# Fitting a minibinder to cytochrome c oxidase assembly factor 1-like

The surface this binder covered ran along a target helix rich in glycine, alanine and leucine, past a few charged side chains, and onto a largely aromatic patch of strands and loops. The target was cytochrome c oxidase assembly factor 1-like, from Obtectomera, and the 83-residue minibinder met it with its first helix. All structures and binding effects here came from computation, not measurement.

Target sequence: MPVSTRTLVKIAGWGGLVLSVTGFYLDGKLVDRFRNYDYYKEAIREIRNHRGAVHYLGEPIKDAISKVADIKYTNNEPVSAEYSIPIRGPKGKGDYYFWIVKEGENWVLAKAELELKSKPDERLVILKES

Starting binder: NPSPAEEMEELKREFGIITIIFLAADLGFLLAAYAYNFGEMERNRSRLSPGEIARYQRILDDLRGRIRRTYAELIAAIAELAQ

This is the structural model for those sequences.
């Protein structure tokens, strides 16, 4: 029996909807995996505890990651890496840059800087490299 | 132990899969839109003026072009992931 045009509309539209929901769910799961890395948690703790960052962004400071593509990654070395994420608070927003280094078997936060959207030529030092 | 490079490569692969899912979803919506407009045009053909039929055909031609481009993007995304 031939399939009606109305049935084809329902199948294609419903398929599109199911796939869209699946895509949003999976993207969210991947972002949550990134948020569970110890070095990420350390990076967020540092900016939340920084007086200058709190002054410009307000409290609470939250990442503004909505999708995996918002996480920018630069591979600098076999033993170091740089990330950039969007970050926001009630008073402002910006890009949060943090660097990790390998110490033994673990990856640890080494440096962090905030670039405020309101002051694009300046970076606020959140964690200074020793 | 996985390096940041290995972790990012895995994230990029999974992002590629998500991209394919959203392209497939968009294709589904475009196919639904095409089938709807085609069905409406055919259902009402005896009532429609030549100008109205021409408008439907322009809509269908636009949707066909968008379907072809989205399909090409989907195939390219699948090929990229397969590398």
């Amino acid at each position: 029996m031939p399939v009606s045009t109305r049935t084809l509309v329902k199948i294609a539209g419903w398929g599109g909807l199911v796939l869209s929901v699946t895509g949003f769910y999976l993207d969210g799961k991947l972002v949550d995996r990134f948020r569970n890395y110890d070095y990420y948690k350390e990076a967020i703790r540092e900016i939340r505890n920084h007086r200058g960052a709190v002054h410009y962004l307000g409290e609470p400071i939250k990442d503004a990651i909505s999708k995996v593509a918002d996480i920018k990654y630069t591979n600098n070395e076999p033993v170091s890496a740089e990330y950039s994420i969007p970050i926001r608070g009630p008073k402002g927003k910006g890009d949060y840059y943090f660097w990790i280094v390998k110490e033994g078997e673990n990856w640890v936060l080494a440096k962090a800087e905030l670039e405020l959207k309101s002051k694009p030529d300046e970076r606020l030092v959140i964690l200074k490299e020793s | 132990n996985p390096s940041p490079a290995e972790e990012m490569e895995e994230l990029k692969r999974e992002f590629g899969i998500i991209t394919i899912i959203f392209l497939a979803a968009d294709l589904g919506f475009l196919l639904a839109a095409y089938a709807y407009n085609f069905g409406e045009m055919e259902r009402n053909r005896s009532r429609l003026s030549p100008g109205e039929i021409a408008r439907y055909q322009r809509i269908l031609d636009d949707l066909r072009g968008r379907i072809r481009r989205t399909y090409a993007e989907l195939i390219a995304a699948i090929a990229e992931l397969a590398q």

Each step mutated the parent sequence, meaning the best design up to that point.

## 1. E14N/I21R/F22V

With E14N/I21R/F22V, predicted binding went down sharply. Binder E14 had formed a salt bridge with target R33 and touched L30, I21 had rested on target L19, and F22 had covered target S20, G23 and F24. The mutant could not be placed reliably, and no single mutation could be blamed.

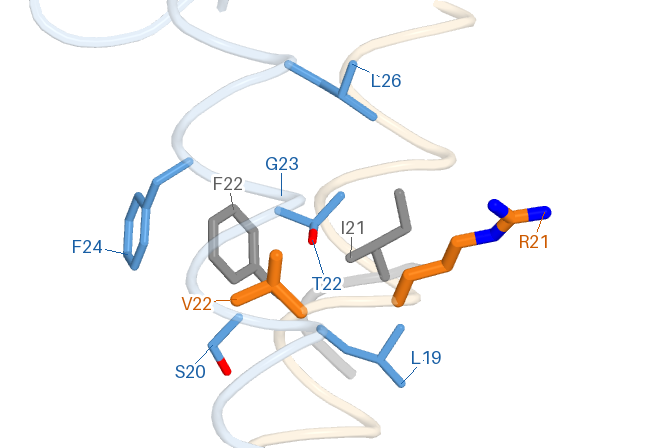
F22V and I21R near target L19, S20, G23 and F24, with old side chains gray, new ones orange and target residues blue. Only one of the repeated predictions is pictured each time, with dashes for its possible hydrogen bonds; a bond that most other predictions lack is treated as absent in the text.

## 2. I21L

After I21L, modelled binding was reduced. Isoleucine had leaned on target L19, while the leucine variant had no dependable placement. The two side chains are equal in size and similarly greasy, so branching may have mattered.

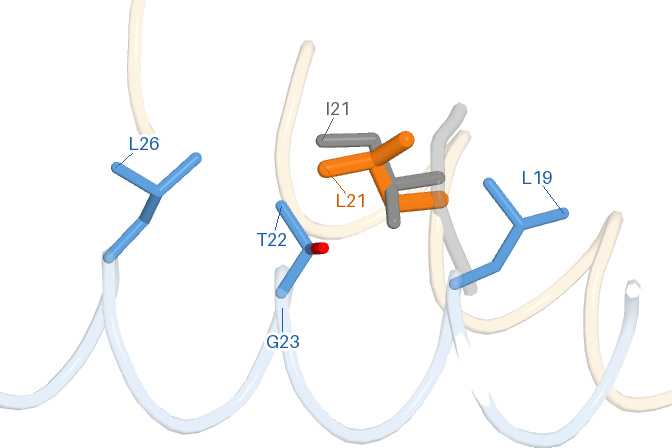
I21L beside target L19, T22, G23 and L26.

## 3. A5M

For A5M, the direction of predicted binding was upward. Methionine kept the backbone hydrogen bond to target Y73 and added packing against Y73 and N75, plausibly reaching surface that alanine could not. Binder L11 also gained contact with target F34, and binder I18 with target G23. This became the parent sequence.

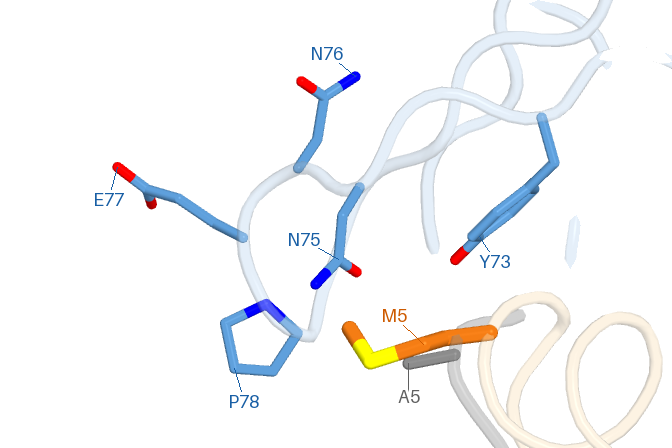
A5M beside target Y73 and N75.

## 4. R43E

Introducing R43E brought a decline in computed binding. Binder R43, near the like-charged target R6 at the start, had no stable partner in the parent sequence. Glutamate formed a salt bridge with R6, so the contacts did not explain the loss.

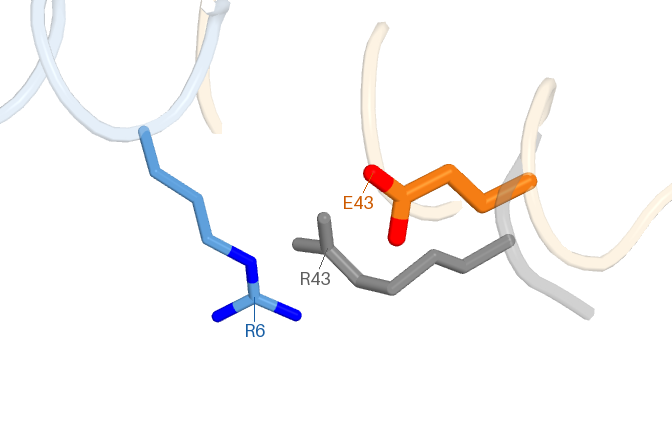
R43E opposite target R6.

## 5. I21M/F22Y/A32L

I21M/F22Y/A32L greatly lowered predicted binding. Binder I21 and F22 had gripped the middle of the target helix, and A32 had sat against target V9 and A12. Longer side chains may have crowded this close fit, but there was no trustworthy model to check.

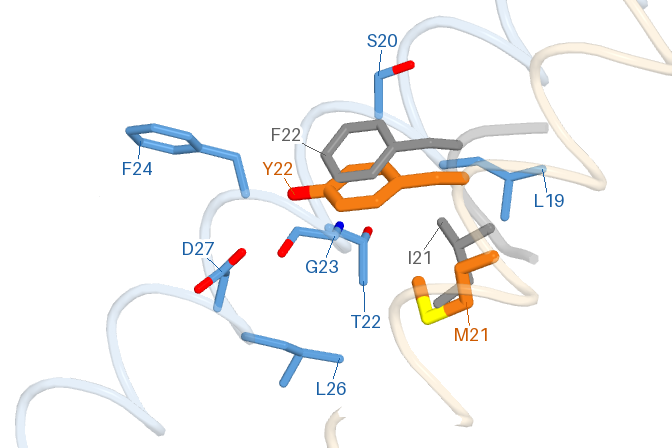
F22Y and I21M near target L19, S20, G23 and F24.

## 6. E7Q

With E7Q, predicted binding stayed about where it was. Glutamine still touched target Y37 but lost the hydrogen bond to Y39, and binder I18 lost contact with target G23. Neither contact appeared essential, and the parent sequence was kept.

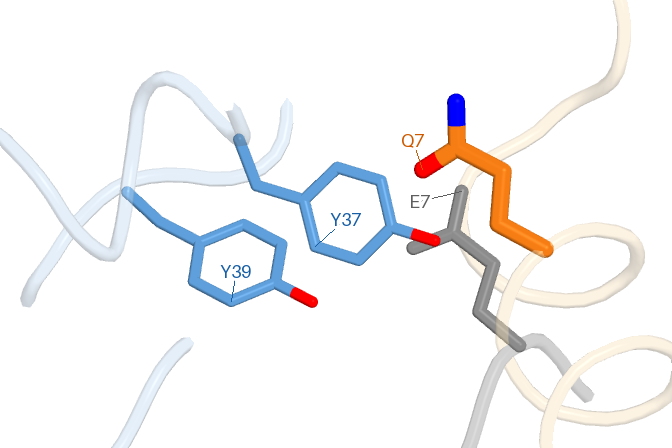
E7Q beside target Y37 and Y39.

## 7. I18T

After I18T, computed binding was much reduced. Isoleucine had nestled among target G23, L26, D27 and L30, and the mutant had no convincing placement. In this parent sequence, the smaller, more polar threonine may have given up too much packing.

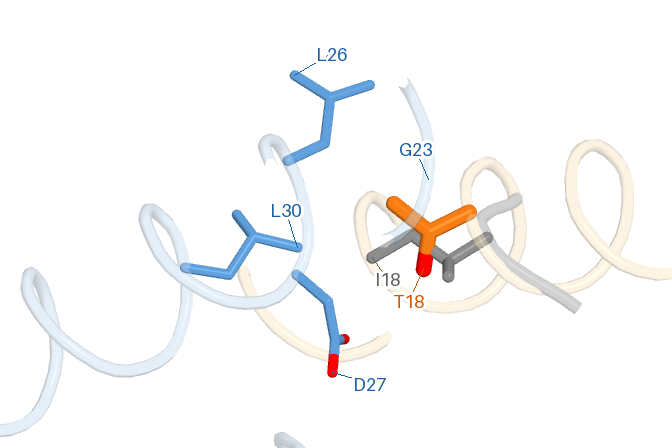
I18T among target G23, L26, D27 and L30.

## 8. I18N

For I18N, predicted binding headed steeply downward. The same isoleucine contacts were at stake, and the complex again could not be modelled with confidence. A polar amide was probably a poor partner for target L26 and L30.

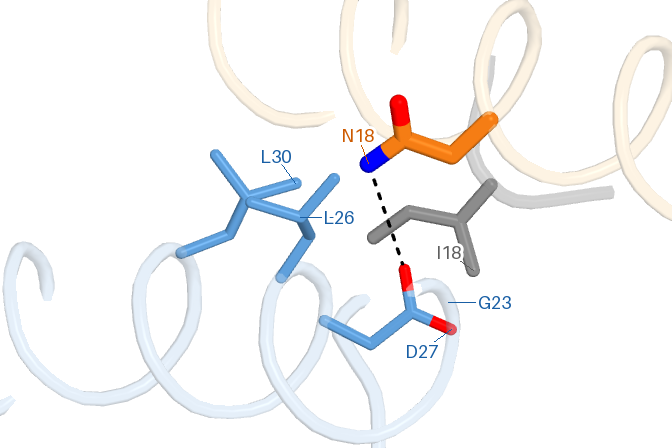
I18N among target G23, L26, D27 and L30.

## 9. F22K

Introducing F22K gave a large decline in expected binding. Lysine still touched target G23 and made a salt bridge with D27, but lost S20 and F24, while binder L11 lost target F34. The charge pair apparently could not replace a broad ring lying over the space that glycine leaves on a helix.

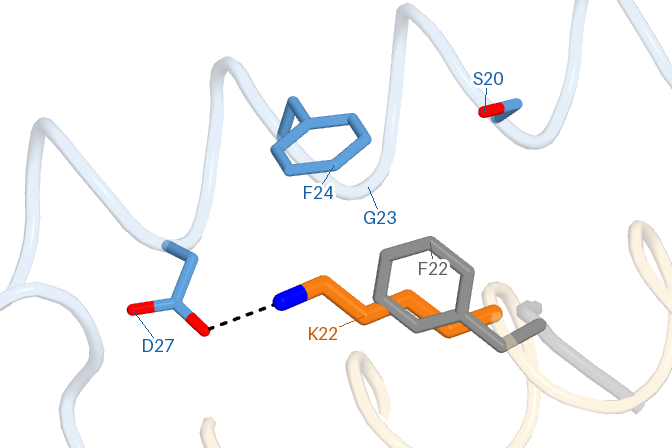
F22K near target S20, G23, F24 and D27.

## 10. E7Q/G28N/A35L

E7Q/G28N/A35L raised predicted binding and became the parent sequence. Binder G28 and A35 had only grazed the target, whereas N28 lay against target G15 and G16, and L35 reached target L8. Binder Q7 kept its contact with target Y37 and, this time, the hydrogen bond to Y39.

Elsewhere, binder M5, I18 and A32 lost contact with target N75, G23 and V9, respectively. Since E7Q alone had changed little, filling space at 28 or 35 was the likelier source of the gain, though neither mutation was isolated.

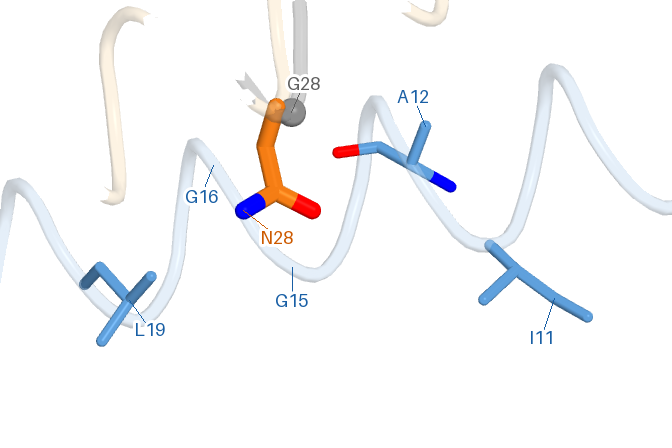
G28N facing target A12, G15 and G16.

## 11. E10Y/F22I/A25S

With E10Y/F22I/A25S, modelled binding fell a long way, and no reliable complex emerged. Binder E10 had paired with target R33, F22 had covered target G23 and F24, and A25 had tucked against target G16 and L19. The lost charge, the lost ring or the serine's polarity could each have contributed.

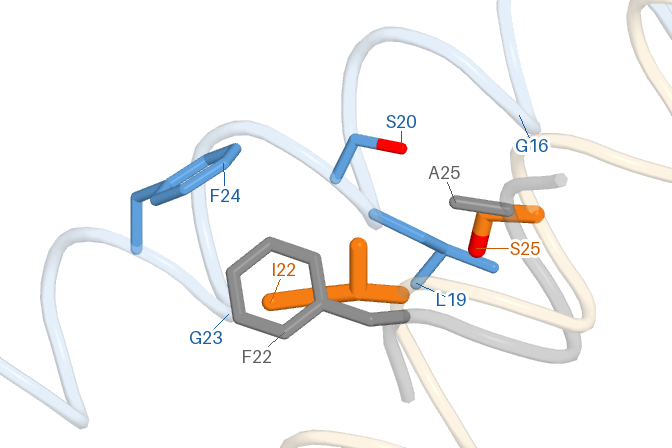
A25S and F22I near target G16, L19, G23 and F24.

## 12. N28L

After N28L, predicted binding was essentially unchanged. Leucine kept the contacts with target G15 and G16 and added A12, suggesting that this site did not require an amide. The parent sequence retained N28.

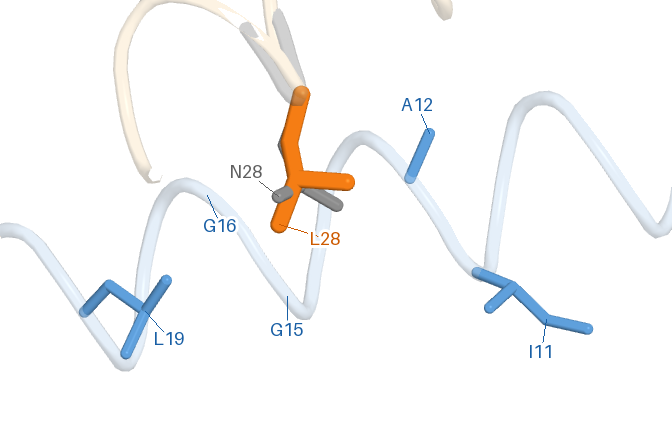
N28L facing target A12, G15 and G16.

## 13. E40D

For E40D, computed binding moved in neither direction to speak of. Neither acid made lasting contact with the target, which probably explained why length mattered so little. The mutation was not kept.

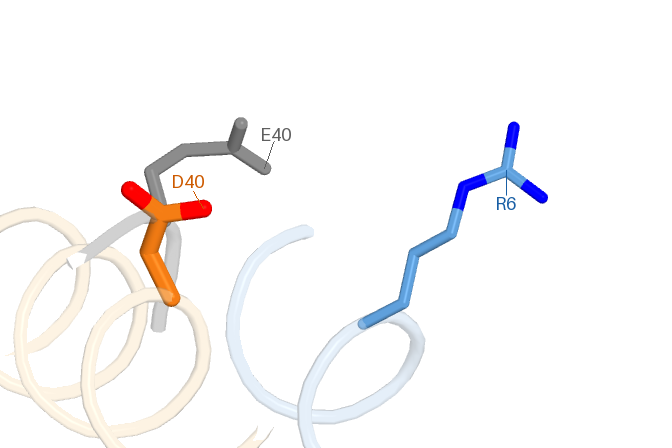
E40D with target R6.

## 14. I18T

Introducing I18T into the current parent sequence gave a large improvement in predicted binding, and it was carried forward. Threonine gave up target L30, stayed against L26 and D27, and added a hydrogen bond to D27. Binder M8 gained target F34 and I71, and binder L11 gained target R33.

The same mutation had fared very badly in step 7, before E7Q/G28N/A35L. Perhaps those changes held the helix well enough for the hydroxyl to pair with the target's carboxylate. A mutation's effect in one background was a poor guide to the next.

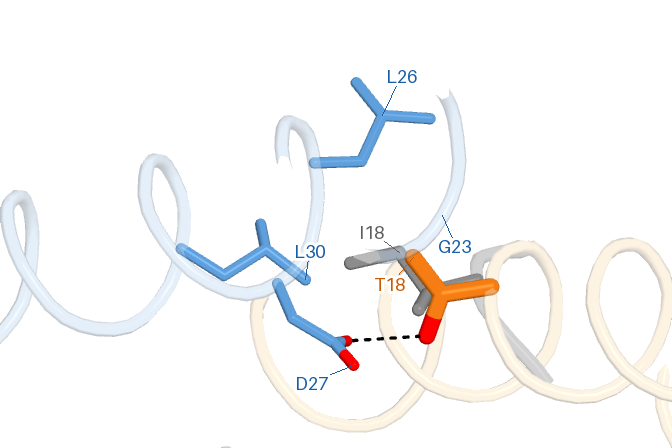
I18T beside target G23, L26, D27 and L30.

## 15. K12I/E14V/A32V

K12I/E14V/A32V lowered expected binding considerably. Binder position 12 still only brushed the target, V14 kept target L30 but lost the R33 salt bridge, and V32 stayed on target A12. Binder N28 gained a hydrogen bond to the backbone of target A12, but binder A25, N28 and F29 lost target G16, G15 and L17, respectively. The missing charge may have hurt, or V32 may have wedged the helices apart.

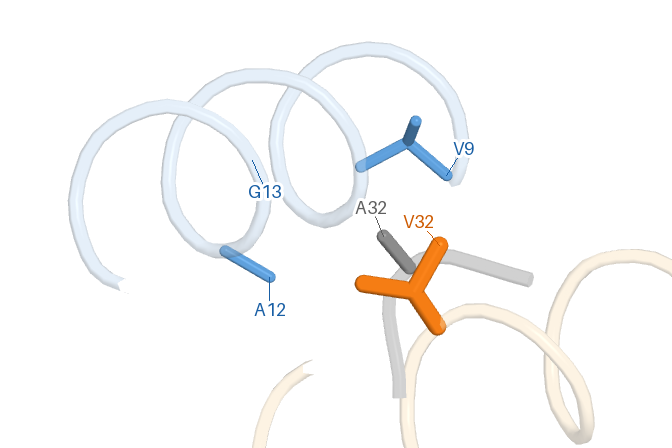
A32V against target V9, A12 and G13.

## 16. T18K

With T18K, predicted binding dropped heavily. Threonine had touched target L26 and hydrogen-bonded to D27, while the lysine variant could not be placed with confidence. Although its charge complemented D27, lysine may have been too long for the site.

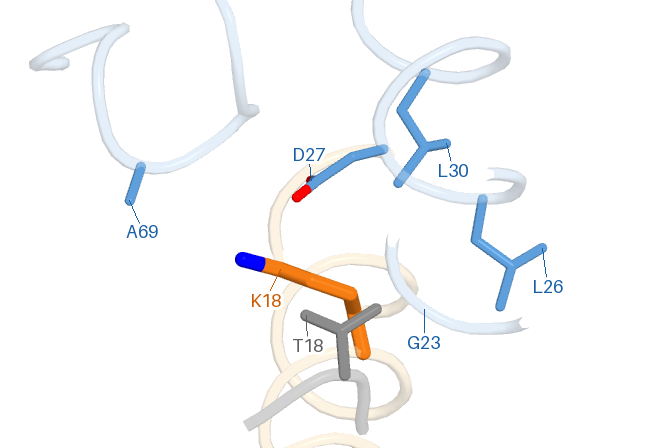
T18K near target L26, D27 and L30.

## What this target wants from a binder

The best design came from step 14. It carried A5M/E7Q/I18T/G28N/A35L, had a confidently modelled interface, and was predicted to bind far better than the start.

Final binder: NPSPMEQMEELKREFGITTIIFLAADLNFLLAAYLYNFGEMERNRSRLSPGEIARYQRILDDLRGRIRRTYAELIAAIAELAQ

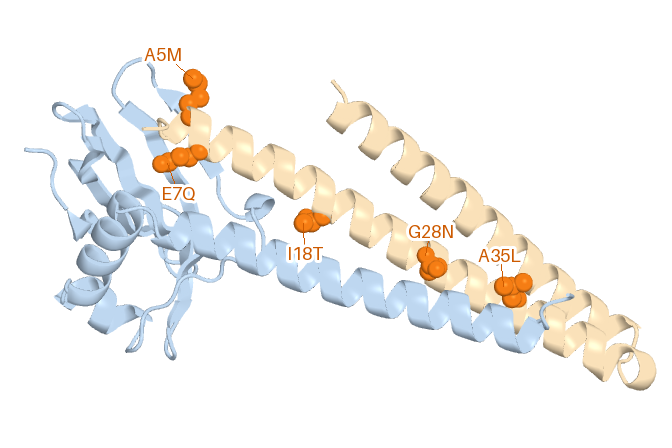
The final complex, with the target pale blue, the binder pale orange and side chains changed from the start as orange spheres.

At the aromatic patch, the predictions favored hydrophobic reach: binder P4 against target Y39, I100 and W107, M5 beside target Y73 and N75, and M8, L11 and F15 around target F34 and V68. Binder E10 and E14 both paired with target R33, although their removal was tested only alongside other mutations.

In the middle, they favored isoleucine at binder 21 against target L19, and phenylalanine at 22 over target G23 and F24. Threonine at 18, bonded to target D27, was preferred only once E7Q/G28N/A35L was present. Farther along, the best design kept small alanines at 25 and 32 and a leucine at 35, while asparagine and leucine served about equally at 28.

The predictions argued against asparagine or lysine at binder 18, every tested design that replaced I21 or F22, and counting on a new salt bridge alone to improve binding.